User: How does an antibody grip a site where greasy side chains lie among exposed backbone, amides and charges? The target is a DUF3168 domain-containing protein.

Target sequence: MLSDYFAVEPKIVDLLTPNEGILVVNTPFSVDDMLQITNIAPALNVIYVGDRGVDSVGQGRANMVTQQWLIVLAVRDASSQLDQTSNIRKEADPLIRELLSKMQGFNPQVAGFRSFERVDAGVQIGSSSGFAYFPFLFEIKFIN

Starting antibody Fv: VH: QVQLQESGPGLVKPSQTLSLTCSFSGFSLSTSYFMVGWIRQPSGKGLEWLAYIISDDQKYYNPSLKSRLTISKDTSKNQVSLKITSVTAADTAVYFCARNLTSPSSYWGQGTLVTVSS VL: DIQMTQSTSSLSASVGDRVTITCRASQRIGSHLAWYQQKPGKAVKLLIIYASRLKSGVPSRFSGSGSGTDYTLTISSLQQEDFATYFCQQHYGATITFGQGTKLEIK

Structure prediction before any mutation:
Amino acid sequence: MLSDYFAVEPKIVDLLTPNEGILVVNTPFSVDDMLQITNIAPALNVIYVGDRGVDSVGQGRANMVTQQWLIVLAVRDASSQLDQTSNIRKEADPLIRELLSKMQGFNPQVAGFRSFERVDAGVQIGSSSGFAYFPFLFEIKFIN
Amino acid sequence: QVQLQESGPGLVKPSQTLSLTCSFSGFSLSTSYFMVGWIRQPSGKGLEWLAYIISDDQKYYNPSLKSRLTISKDTSKNQVSLKITSVTAADTAVYFCARNLTSPSSYWGQGTLVTVSS
Amino acid sequence: DIQMTQSTSSLSASVGDRVTITCRASQRIGSHLAWYQQKPGKAVKLLIIYASRLKSGVPSRFSGSGSGTDYTLTISSLQQEDFATYFCQQHYGATITFGQGTKLEIK
């Protein structure tokens, strides 16, 4: 029985909060909201971006729903310019590796939910207002 | 273990500059990401945020006090400092430094009392 | 600037009571709200972050709730050690603001 559709959100926040080097874990409503509220970096942003599919399972007795969660690393782009791209990537690299190692295969221990898997993002954000954004899309399935 | 220790002058005369230092142990300002802030509390009153500095050297100030405040870091000494110019009796308070106020891993110092008196 | 209002400056209660303390933001803050406890002469202590996330080691009788602009801290069964001043703090914007504090006193 699913009692809270967004029950995994706090689990993601708890998982990511003790990451070294991350000053804040935000839960913006959308990518646009994230862009408006970003002011502290390095930051992680946990964004629900939708669900997909109604896949029948259990001989048509249940439906598998896939939730999509975008995790976005924000790093300050102090120069807003070119020569800083390699420095931004060097700063982001260890943060990205820790984020991905935590999220891939993460079981949130919520009844009915399976584990997170990284998928192709399809979302490009780039730099905005003095920050560089690195988006990573994850999916988690549940049976309702 | 992460620890923060405030140090300050104890007593400052009106119109002078108040200088405060926060010293850290258990993490390094030169190799860590951080947000370090200063908060004050006048006797029997609430908490007032003054400023914070981020590891990338971005600085944010309480708008009502911005013209009197300067925050800085010295990574070689593992310290963050705050200066408040032109002090008055209204600046008498306990001054705290704190790390990562936006995180469950936040740590506060014990505070240092500063009295502004003739 | 985001202002945080705790409309009640003090509350009186007895051990065992259920107590709620309220905090209102001047705009929506996306549940980016923390609760702190302070006893006289003691260090400030984080209880809750992100409106409802209990810090490790904080007793389960403490809980937080709310969204948008209205937030509450609840102590389900008040203990002797819970008499203190409680502050809310927003962590949504570039600046940090605290509520004025609510002092919880023994009736």

Model: It has to cover the nonpolar groups while offering partners to polar groups that lose their water. Here that means a target strand carrying Val24, Val25 and Asn26, a loop with Asn39 and Ile40, and charges such as Asp14 and Arg76. All structures and binding outcomes here are computed, not measured. Numbering runs sequentially along each chain, without an antibody scheme.

User: What does light H91F do?

Model: It ranks far higher than the start and becomes the incumbent, the design on which variants are built and against which they are judged. The histidine in CDR-L3 has no steady target contact, whereas phenylalanine rests against target Val24. A nonpolar ring probably suits that valine better than polar imidazole does.

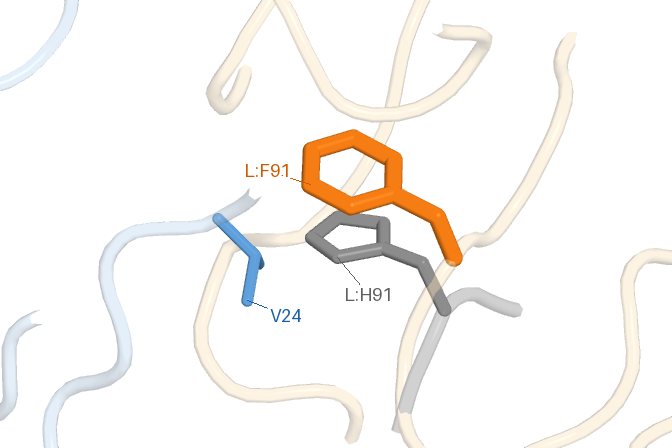
Light H91F beside target Val24, with the old side chain gray, the new one orange and target residues blue. Dashes in these pictures mark polar contacts in a single prediction; some don't hold up in repeat predictions, and the text doesn't count them.

User: And light G30Q?

Model: The rank is about the same, so glycine stays. This CDR-L1 position grazes target Thr27, and glutamine adds only glancing contact with target Phe29 and Asp33, apparently too little to matter.

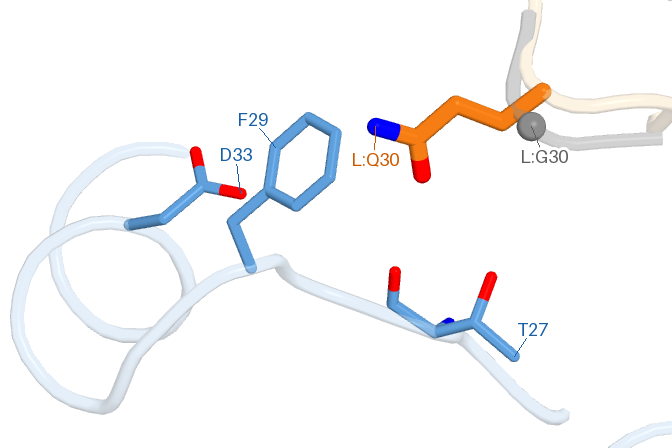
Light G30Q with target Thr27, Phe29 and Asp33.

User: How does heavy D56W fare?

Model: This variant ranks lower. The CDR-H2 aspartate forms a salt bridge with target Arg76. Tryptophan lies against target Arg76 and Ala41 but cannot pair with the charge, and heavy Gln58 loses its contact with that arginine. The added surface seems a poor trade.

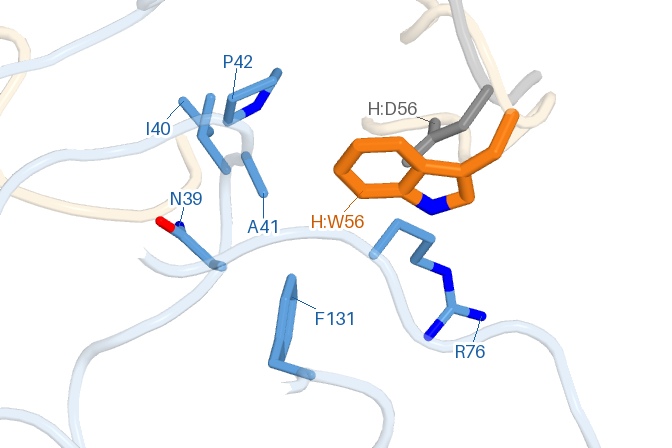
Heavy D56W with target Ile40, Ala41 and Arg76.

User: What about light F91M?

Model: Methionine ranks far lower. Phenylalanine sits against target Val24, but the variant cannot be placed reliably, so its contacts are unknown. Since histidine also trails phenylalanine, the position seems to want both ring shape and nonpolar character.

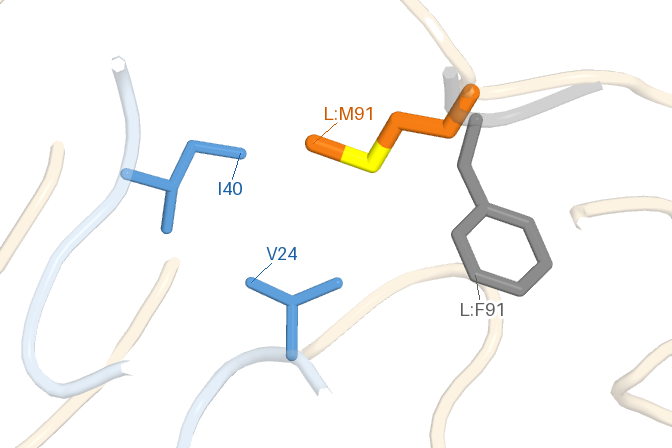
Light F91M, laid onto the earlier design's pose, with target Val24 and Ile40.

User: What happens with light H32R?

Model: It ranks far below the incumbent. The CDR-L1 histidine hydrogen-bonds to target Asn26 and the backbone of target Val25. With arginine, no trustworthy arrangement of the complex emerges. A long, charged side chain may fit poorly so close to the strand.

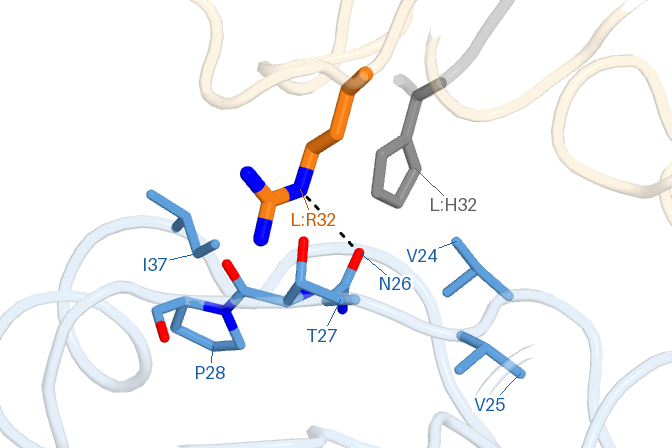
Light H32R with target Val25, Asn26 and Thr27.

User: Where does heavy T102Y land?

Model: Lower, so threonine remains. From CDR-H3, it hydrogen-bonds to the backbone of target Leu23 and touches target Val24. Tyrosine keeps the valine contact and reaches target Ile40, but gives up the bond. That loss plausibly outweighs gains elsewhere, including heavy Met35 meeting target Ile40.

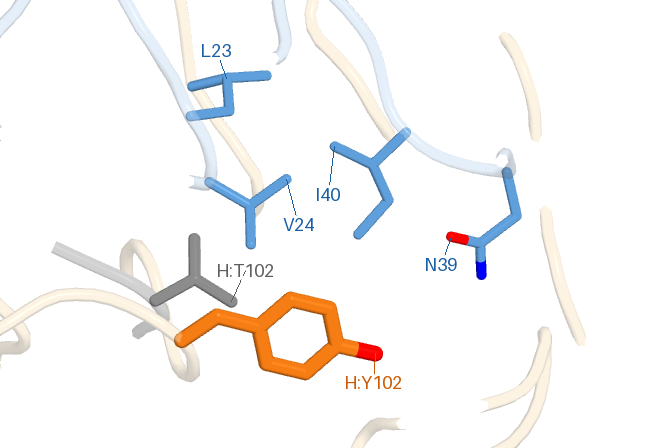
Heavy T102Y with target Leu23, Val24 and Ile40.

User: And heavy I54M?

Model: The two rank roughly level, and isoleucine stays. Both side chains contact target Ile40 from CDR-H2. Methionine also reaches target Ala41, while heavy Tyr52 loses touch with target Ile40, so the changes may cancel.

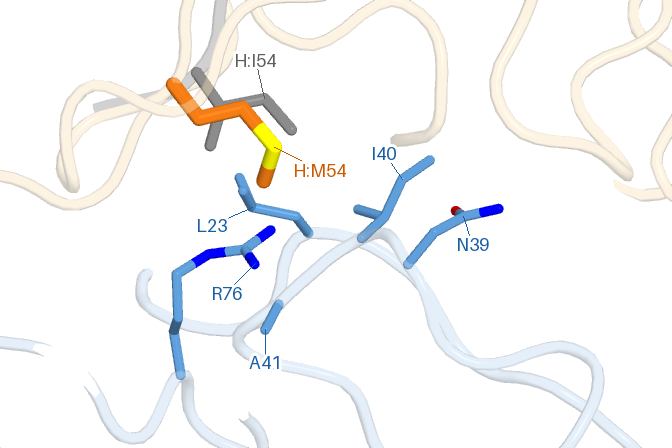
Heavy I54M with target Ile40 and Ala41.

User: What about heavy I54V?

Model: Valine ranks far higher and is carried forward. It touches target Ile40 as isoleucine does, so the local contact does not explain the jump. Elsewhere, heavy Thr102 now meets target Ile40, light Arg28 lies against target Phe29, and light Ser31 hydrogen-bonds to target Thr27. Perhaps the smaller side chain lets both chains settle more snugly.

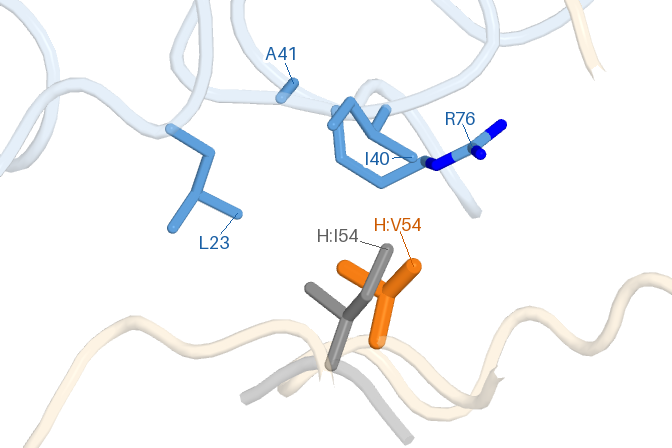
Heavy I54V with target Leu23, Ile40, Ala41 and Arg76.

User: How does light G93S compare?

Model: It ranks lower and is dropped. The backbone of this CDR-L3 glycine hydrogen-bonds to target Asn39, which serine only brushes. Light His32 gains a bond to the target strand, but heavy Val54 and Thr102 both leave target Ile40, and light Arg28 leaves target Phe29. A side chain here may disturb the loop and shift the whole fit.

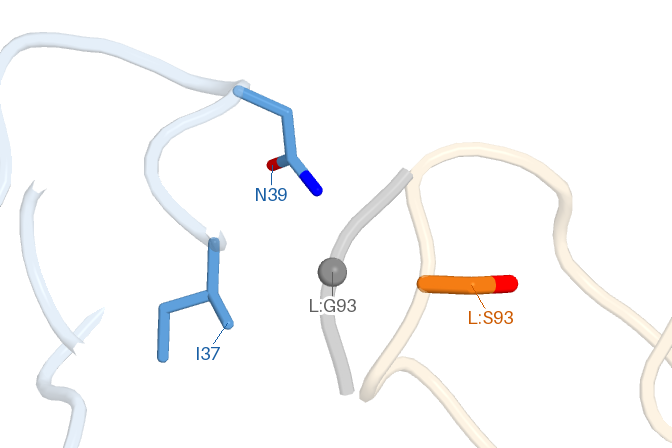
Light G93S with target Ile37 and Asn39.

User: What comes of heavy N100W?

Model: A far lower rank. The CDR-H3 asparagine hardly reaches target Leu23, while tryptophan presses against it and heavy Thr102 loses target Ile40. The bulky ring may displace its neighbors, though the contacts alone do not account for so large a fall.

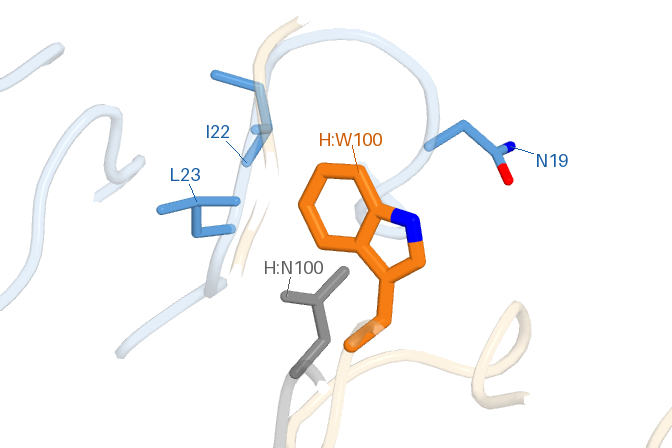
Heavy N100W with target Asn19, Ile22 and Leu23.

User: And light R53S?

Model: The ranking is essentially unchanged, and arginine is kept. In CDR-L2 it forms a salt bridge with target Asp14 and touches target Thr17. Serine hydrogen-bonds to the same aspartate, which suggests that a neutral polar partner is enough.

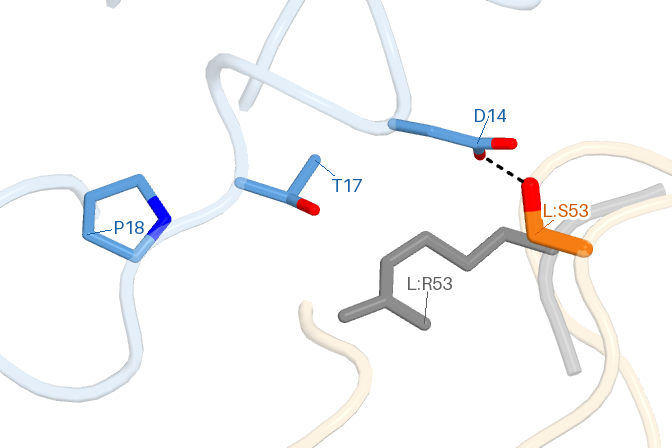
Light R53S with target Asp14, Thr17 and Pro18.

User: What does light Y92E do?

Model: It ranks alongside the incumbent without replacing it. The CDR-L3 tyrosine hydrogen-bonds to target Asp33 and leans on target Ile37, whereas glutamate holds no steady contact. Heavy Val54 and Thr102 also lose target Ile40. New contacts from heavy Tyr33 and light His32 might compensate, but the tie has no clear explanation.

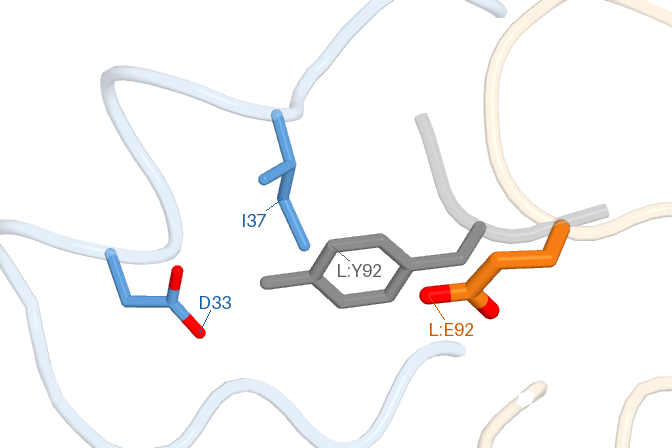
Light Y92E with target Asp33 and Ile37.

User: How about light H32N?

Model: This substitution ranks higher and joins the incumbent. Asparagine keeps the hydrogen bond to target Asn26, although histidine's packing and its bond to the backbone of target Thr27 disappear, as does the bond from light Ser31 to that threonine. The contacts do not explain the gain. Taken with arginine's result, it suggests that a compact, neutral polar group suits the strand.

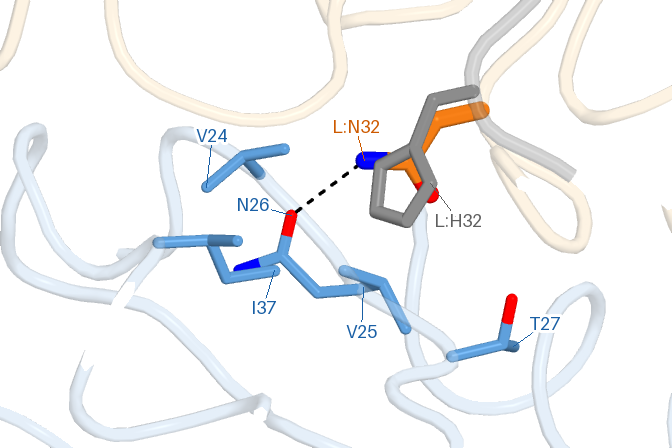
Light H32N with target Val25, Asn26 and Thr27.

User: Where does light A94H rank?

Model: About level, so alanine stays. Both residues contact target Asn39 from CDR-L3. Histidine adds a hydrogen bond to the backbone of target Gln36, which may only repay the cost of accommodating a larger polar group.

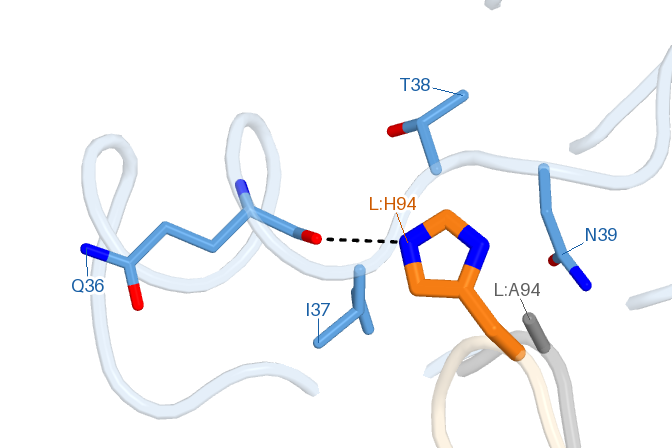
Light A94H with target Gln36 and Asn39.

User: And light A94G?

Model: Glycine ranks higher, giving a new incumbent. Where alanine rests on target Asn39, glycine merely skims target Asn26, Asn39 and Ile40. Some packing is lost elsewhere, but hydrogen bonds appear from heavy Tyr60 to target Arg76, light Ser31 to target Thr27, and light Asn32 to the backbone of target Val25. Extra backbone freedom may let these groups line up.

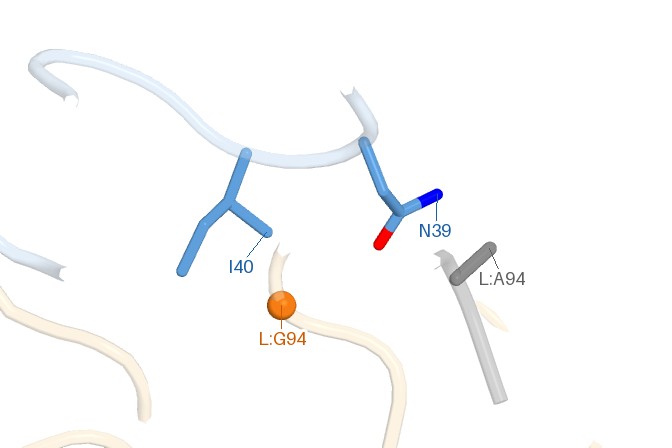
Light A94G, with the old binder laid onto the new pose, beside target Asn39 and Ile40.

User: Which design ranks highest overall?

Model: The one combining heavy I54V with light H32N/H91F/A94G. It ranks far higher than the start, and its interface is predicted with confidence.

Final sequences: VH: QVQLQESGPGLVKPSQTLSLTCSFSGFSLSTSYFMVGWIRQPSGKGLEWLAYIVSDDQKYYNPSLKSRLTISKDTSKNQVSLKITSVTAADTAVYFCARNLTSPSSYWGQGTLVTVSS VL: DIQMTQSTSSLSASVGDRVTITCRASQRIGSNLAWYQQKPGKAVKLLIIYASRLKSGVPSRFSGSGSGTDYTLTISSLQQEDFATYFCQQFYGGTITFGQGTKLEIK

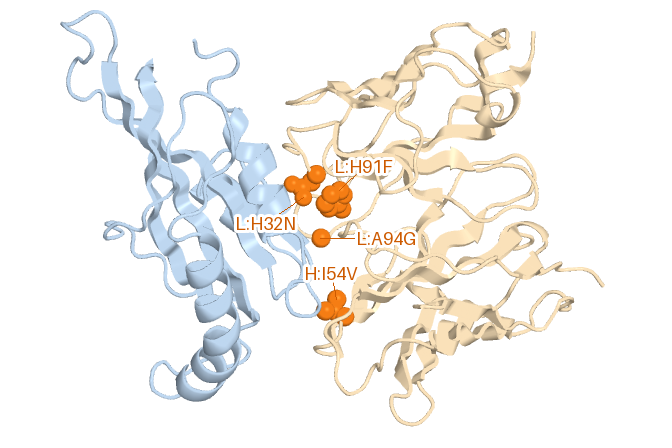
The final complex, with the target pale blue, the binder pale orange and side chains that differ from the start as orange spheres.

User: What does this target want from a binder?

Model: Along the target strand, the predictions favor a nonpolar ring at light 91 against target Val24, a compact amide at light 32 for target Asn26 and the nearby backbone, and threonine at heavy 102 to bond the backbone of target Leu23. Around target Asn39 and Ile40 they favor small residues: valine at heavy 54 and glycines at light 93 and 94. Aspartate at heavy 56 pairs with target Arg76. Heavy Tyr33, heavy Tyr60 and light Tyr50 also support the modelled interface, though no variant tests them.

Light 30, 53 and 92 tolerate the substitutions tried. The predictions disfavor large aromatics at heavy 56, 100 and 102, arginine at light 32, methionine at light 91 and serine at light 93. Extra contact alone does not improve predicted binding, which tends to benefit here when side chains match the local chemistry and leave their neighbors room.